# Design review: a nanobody against an ABM domain-containing protein

The surface this nanobody covers on its target, an ABM domain-containing protein, combines a helical face, a loop and the strand that follows it. Aromatic and aliphatic side chains lie among charged ones, and stretches of backbone are open to hydrogen bonding.

Target sequence: MSYAVWAEVPIKSEHFEAACEAVADIVVETRGEAGCHRFEPYRAADGSPTVLIHERWNDRAAFDFHHAQDYTRAVYRKYEDWLSGPVRIRELSDLSER

Starting nanobody: QWQLVESGGGLVQAGGSLRLSCTASGRSISIYNMGWYRQTAGNEREWVAYITRGGSTFYADSVKGRFTISRDNAKNTVYLQMNSLKPEDTAVYYCAAADPNYLYTVDPEFVDSWGQGTPVTVSS

Residues are numbered sequentially along each chain, with no antibody scheme. However plausible they look, the structures and binding outcomes here are computed, not measured.

At the start, binder CDR3 spans the helices and the strand, while CDR2 and framework residue Trp47 lie in and around the target's loop region. Each round makes a substitution in the running best.

## CDR3 along the strand and neighboring helix

With E109S, the predicted hold of the binder on the target is essentially unchanged. Binder Glu109 forms a salt bridge with target Arg60 and a hydrogen bond to target Tyr3, but also sits near the like charge of target Glu91. Serine only grazes Arg60, against which binder Phe110 now rests. Losing attraction and repulsion together may even out, and the starting design stays.

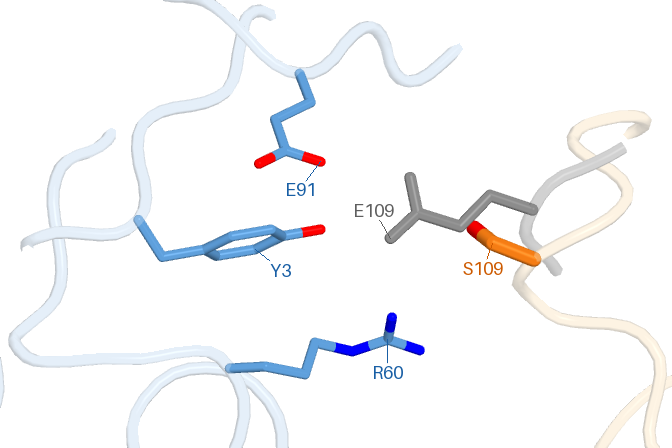
E109S, with the old side chain in gray, the new one in orange, and target Tyr3, Arg60 and Glu91 in blue. These views use one predicted model apiece and draw its polar contacts as dashes; some don't hold up in repeat predictions, and the text doesn't count them.

Computed binding strength for the D107I variant seems level with the running best. Binder Asp107 lies against Ile89 of the target strand and hydrogen bonds to its backbone. Isoleucine keeps the packing without the bond, which suggests that this bond is dispensable at this stage. The substitution is not kept.

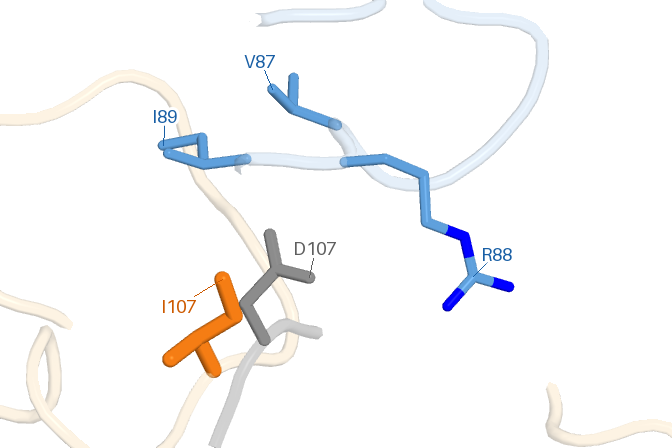
D107I beside target Val87, Arg88 and Ile89.

Judged against the running best, D107Y confers no real change in predicted binding. Tyrosine also gives up the backbone bond, but spreads across target Arg88 as well as Ile89. Meanwhile binder Val106 leaves Arg88 and binder Tyr104 leaves target Glu80, so the new packing may simply replace what is lost. Asp107 stays.

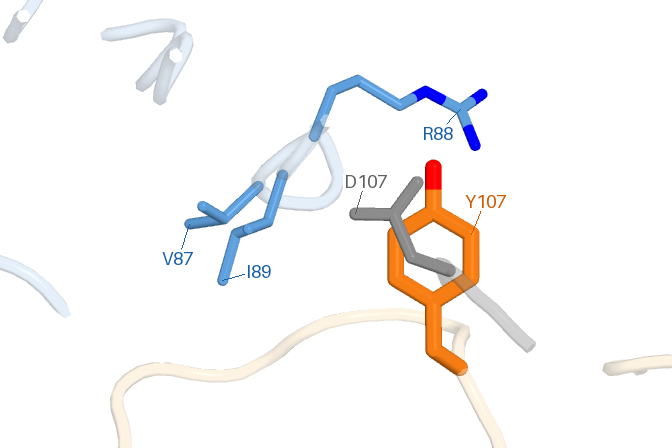
D107Y with target Val87, Arg88 and Ile89.

F110V is likely a setback for predicted binding. Binder Phe110 touches both Phe63 on a target helix and Ile89 on the strand. The valine variant cannot be placed reliably, so its contacts are unknown, although a side chain this short plausibly fails to span that gap. Phenylalanine is retained.

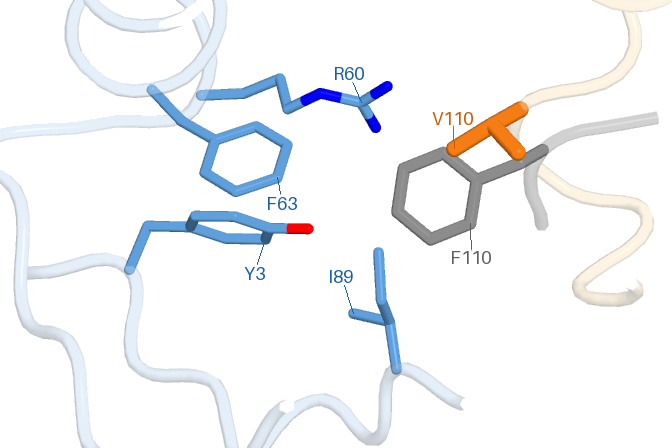
F110V with target Tyr3, Arg60, Phe63 and Ile89.

The next round makes T105M, and the computed outcome for binding is no change. Binder Thr105 rests on target Val87 and hydrogen bonds to its backbone. Methionine loses the bond but keeps the packing and extends to target His67 and Ile89. The wider contact may compensate, and the running best keeps threonine.

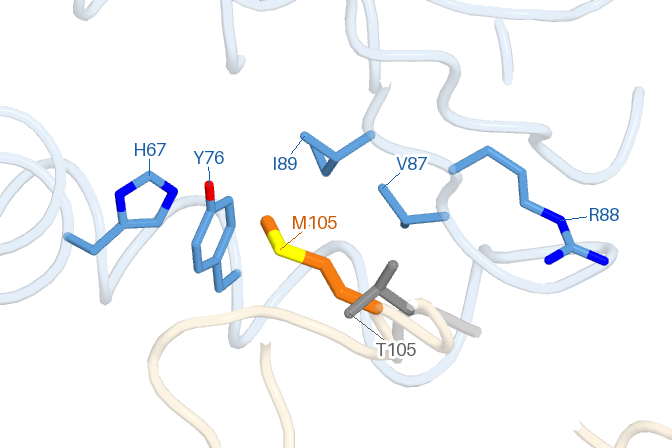
T105M among target His67, Tyr76, Val87, Arg88 and Ile89.

## CDR2 and the base of CDR3

The predicted affinity of the F58Y variant, set against the running best, comes out even. Binder Phe58 covers Ser84, Gly85 and Pro86 of the target loop. Tyrosine shifts from Pro86 toward target Leu83 and bonds to its backbone. That gain may be offset elsewhere, as binder Tyr104 loses target Glu80 and binder Asp107 loses its bond to the strand. Phe58 stays.

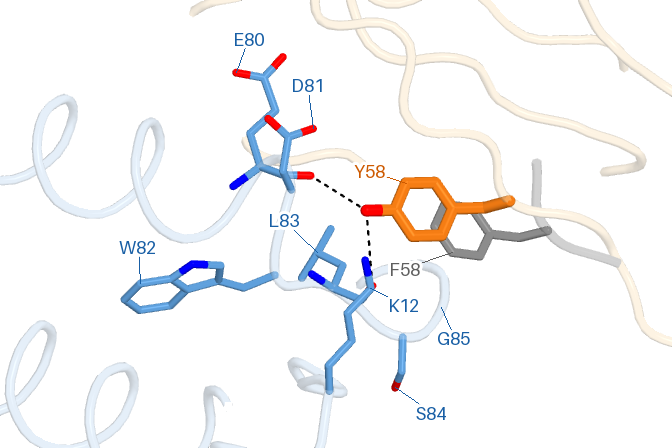
F58Y with target Lys12 and the stretch from Glu80 to Gly85.

With D112E, the modelled grip on the target stays about the same. Binder position 112, at the base of CDR3, makes no lasting target contact with either acid. Keeping the charge and lengthening the side chain appears to matter little here, and the substitution is not carried forward.

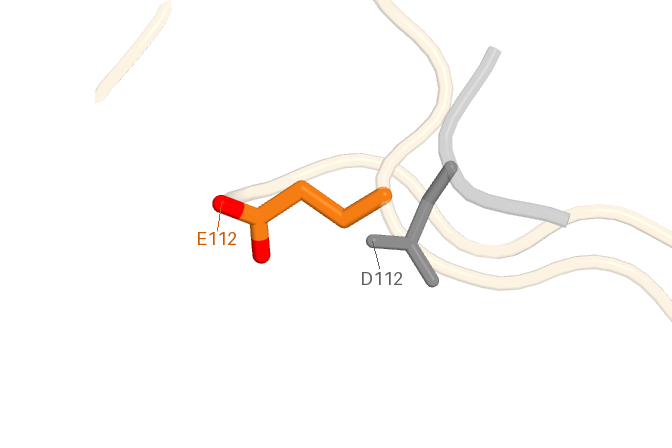
D112E, with no target residue near enough to draw.

Predicted binding strength for the S56N variant seems higher than for the running best. Binder Ser56 in CDR2 has no stable partner, whereas asparagine hydrogen bonds to the backbone of target Glu80. The longer amide probably reaches a group that the serine hydroxyl cannot, and it costs no existing contact. S56N joins the running best.

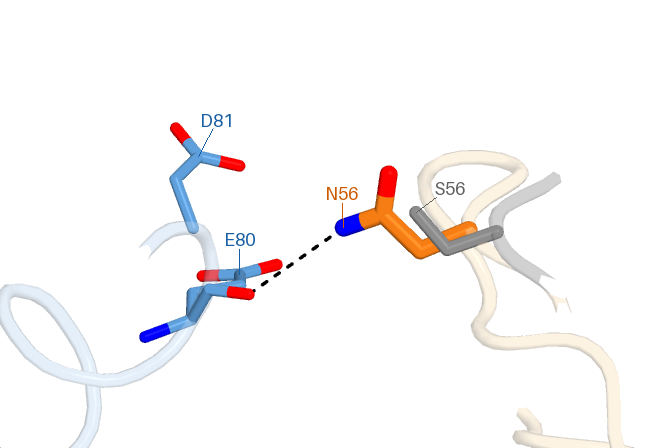
S56N beside target Glu80 and Asp81.

## The strand and the Glu80 region

Judged against the running best, D107W confers diminished binding in the prediction. Binder Asp107 now lies against target Arg88 and Ile89. Tryptophan keeps Ile89, including the backbone bond, but loses Arg88. Binder Tyr102 also parts from target Phe63, and binder Tyr104 from target Glu80. Since isoleucine and tyrosine are tolerated in earlier rounds, the still larger indole may be unsettling CDR3. It is not adopted.

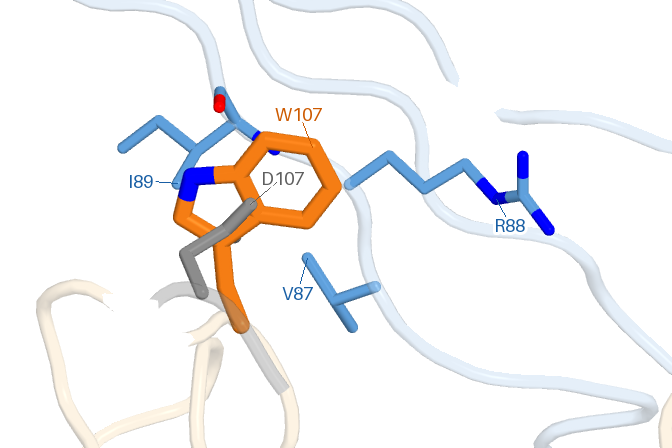
D107W beside target Val87, Arg88 and Ile89.

N56Y is expected to be a setback. Tyrosine trades the bond between binder Asn56 and the target Glu80 backbone for packing against target Glu80 and Asp81 and a hydrogen bond to Asp81. Binder Thr105 also loses its packing with target Val87. Although other contacts appear, a compact amide aimed at the backbone seems to suit this spot better than a ring, and Asn56 stays.

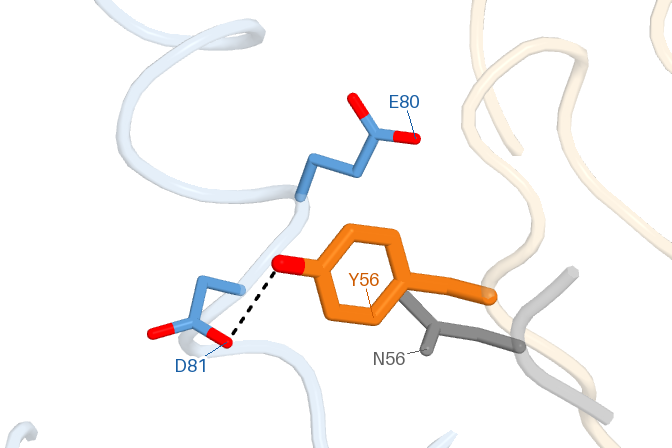
N56Y with target Glu80 and Asp81.

## The N-terminal side of CDR3

The binder next takes N101E, and the predicted outcome is no change. Binder Asn101 only brushes target His67 and Arg73; glutamate does the same and also skims target Tyr76. No salt bridge forms with Arg73, which may be why the added charge earns nothing. Asparagine remains.

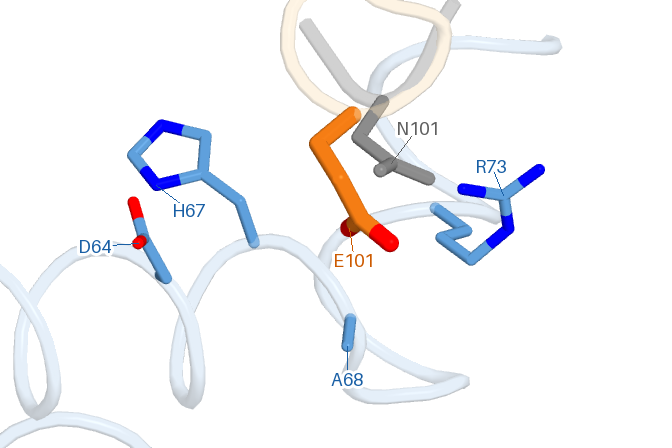
N101E near target Asp64, His67, Ala68 and Arg73.

The computed affinity of the A98D variant, set against the running best, comes out ahead. Neither alanine nor aspartate at binder position 98 holds a target contact. Elsewhere, binder Asp107 gains a salt bridge with target Arg88, and binder Tyr104 settles against target Tyr76. An indirect effect on the shape of CDR3 is possible, though the contacts do not establish a cause. A98D is carried forward with S56N.

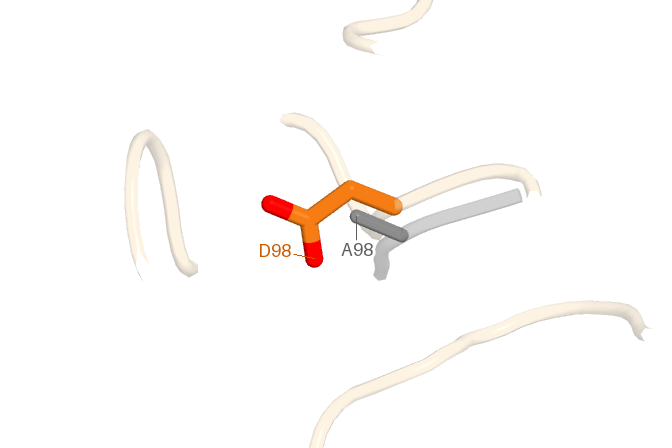
A98D, with no target residue close enough to show.

## Central CDR3 between helix and strand

With D107T, the predicted hold on the target loosens sharply. Threonine keeps the bond to the target Ile89 backbone, but loses the packing on target Arg88 and Ile89 and the salt bridge to Arg88. The neutral results for isoleucine and tyrosine predate that bridge, and both preserve Ile89 packing. The cost of replacing binder Asp107 may therefore depend on both the background and the packing left behind. Aspartate stays.

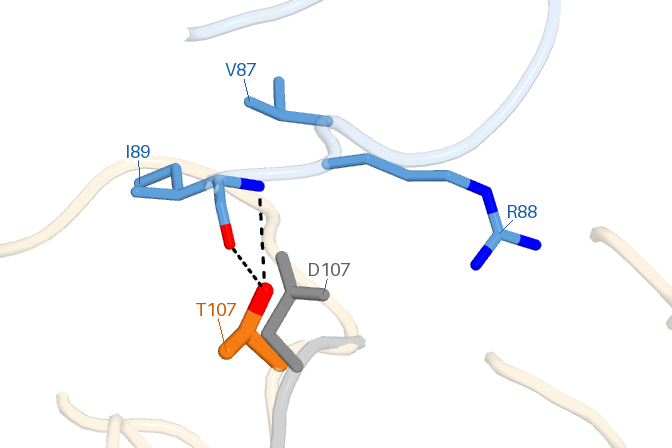
D107T with target Val87, Arg88 and Ile89.

Modelled binding strength for the Y104H variant seems lower than for the running best. Like binder Tyr104, histidine touches target Tyr76, Glu80 and Leu83 and pairs its backbone with target Val87. Its side-chain hydrogen bond moves from Glu80 to the Tyr76 backbone, however, and binder Asn56 loses its bonds to target Glu80 and Asp81. The smaller, more polar ring may fill the site less well and disturb CDR2. Tyrosine is retained.

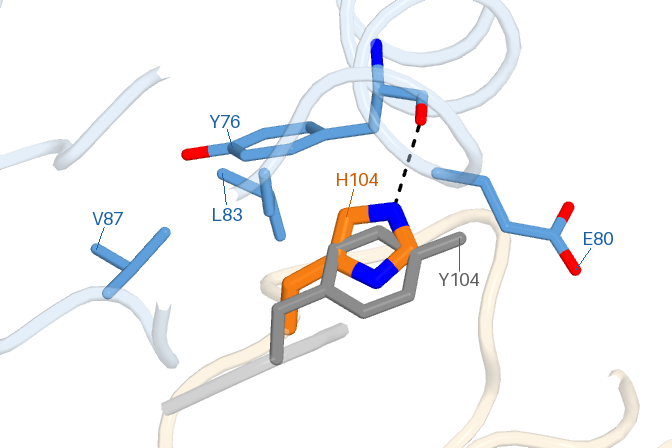
Y104H among target Tyr76, Glu80, Leu83 and Val87.

## The target loop

F58I is likely an improvement in predicted binding. Binder Phe58 by now covers target Leu83 through Pro86, while isoleucine touches only Gly85 and Pro86. Binder Asn33 and Thr52 engage target Glu80, and binder Asn56 swaps target Asp81 for Lys12, although binder Tyr104 loses its Glu80 bond and its packing on target Tyr76. A side chain smaller than phenylalanine or tyrosine may let CDR1 and CDR2 seat better. F58I enters the running best.

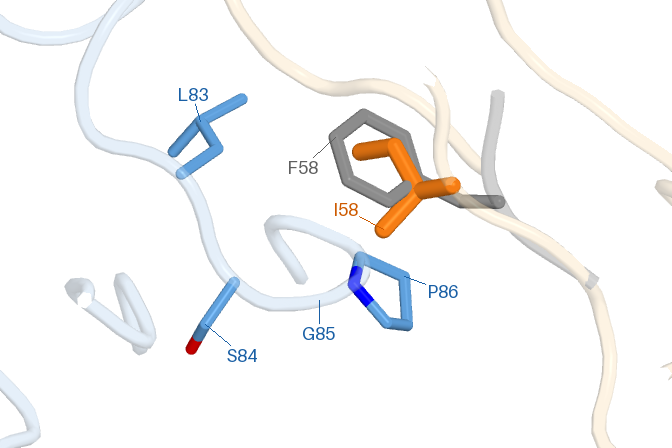
F58I beside target Leu83, Ser84, Gly85 and Pro86.

The next substitution is T105A, and the computed outcome is a steep decline. Binder Thr105 here holds target Val87 through packing, a side-chain hydrogen bond and backbone pairing. Alanine sustains none of these. Given the earlier tolerance of methionine, the position seems to need either a hydroxyl or enough side chain to pack, and alanine offers neither. Thr105 stays.

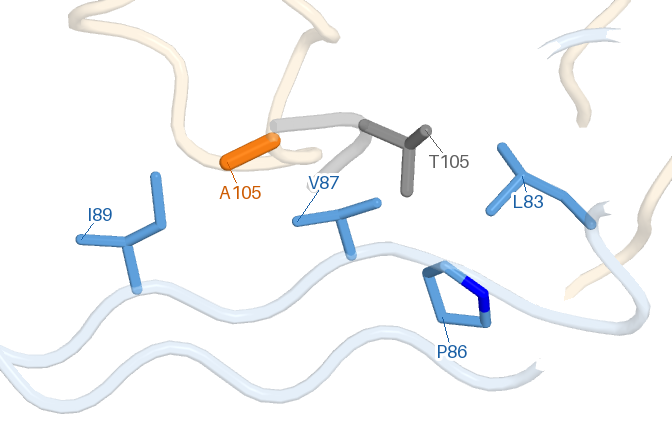
T105A with target Leu83, Pro86, Val87 and Ile89.

## The helical face

The predicted affinity of the N101P variant, set against the running best, comes out far behind. Binder Asn101 now hydrogen bonds to target Arg73. Proline replaces this with packing on target His67 and a backbone bond to target Tyr76. Binder Leu103 loses target Glu80 and Leu83, and binder Asn33 loses its Glu80 bond. As glutamate is neutral in an earlier round, proline's constrained backbone may be the main problem. It is not kept.

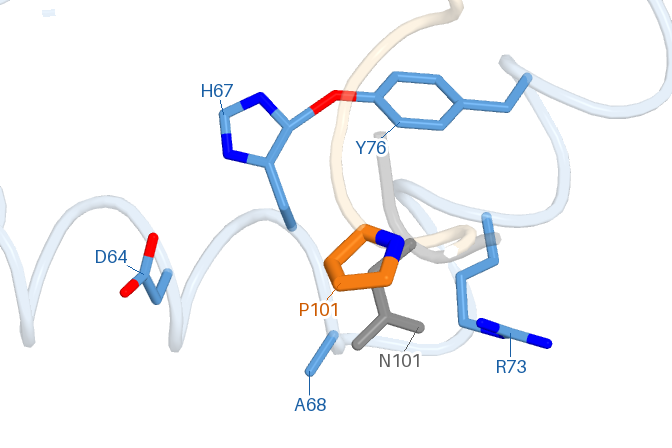
N101P near target Asp64, His67, Ala68, Arg73 and Tyr76.

## The interface as a whole

The best design overall carries S56N, F58I and A98D. It is predicted to bind far better than the start, with a confidently modelled interface.

Final nanobody: QWQLVESGGGLVQAGGSLRLSCTASGRSISIYNMGWYRQTAGNEREWVAYITRGGNTIYADSVKGRFTISRDNAKNTVYLQMNSLKPEDTAVYYCAADDPNYLYTVDPEFVDSWGQGTPVTVSS

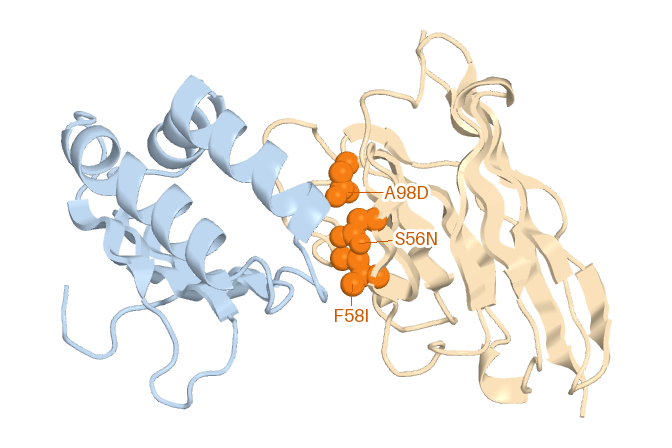
The whole final complex, with the target in pale blue, the binder in pale orange and the side chains changed by S56N, F58I and A98D as orange spheres.

The predictions favor a CDR3 that lays large hydrophobic side chains on the helices. In the final model, binder Tyr102 and Tyr104 meet target Phe63 and His67, binder Leu103 meets target Tyr76 and Tyr79, and binder Phe110 meets target Arg60 and Phe63. Positions 102 and 103 are untested, but smaller replacements at 104 and 110 fare worse. Binder Thr105 anchors the loop at target Val87. Aspartate remains the choice at binder 107, against target Ile89, although its salt bridge is absent from the final model.

In CDR2, the predictions favor a compact amide at 56, bonding to target Lys12 and the backbone of target Glu80 and Leu83, and a branched aliphatic residue at 58, over target Gly85 and Pro86. Binder Asn33, Thr52 and Arg53 gather around target Glu80. Aspartate at binder 98 is also favored, apparently indirectly, while the changes tried at 109 and 112 matter little.

The binder substitutions they disfavor are proline at 101, alanine at 105 and threonine at 107 most strongly, followed by tyrosine at 56, histidine at 104, tryptophan at 107 and valine at 110.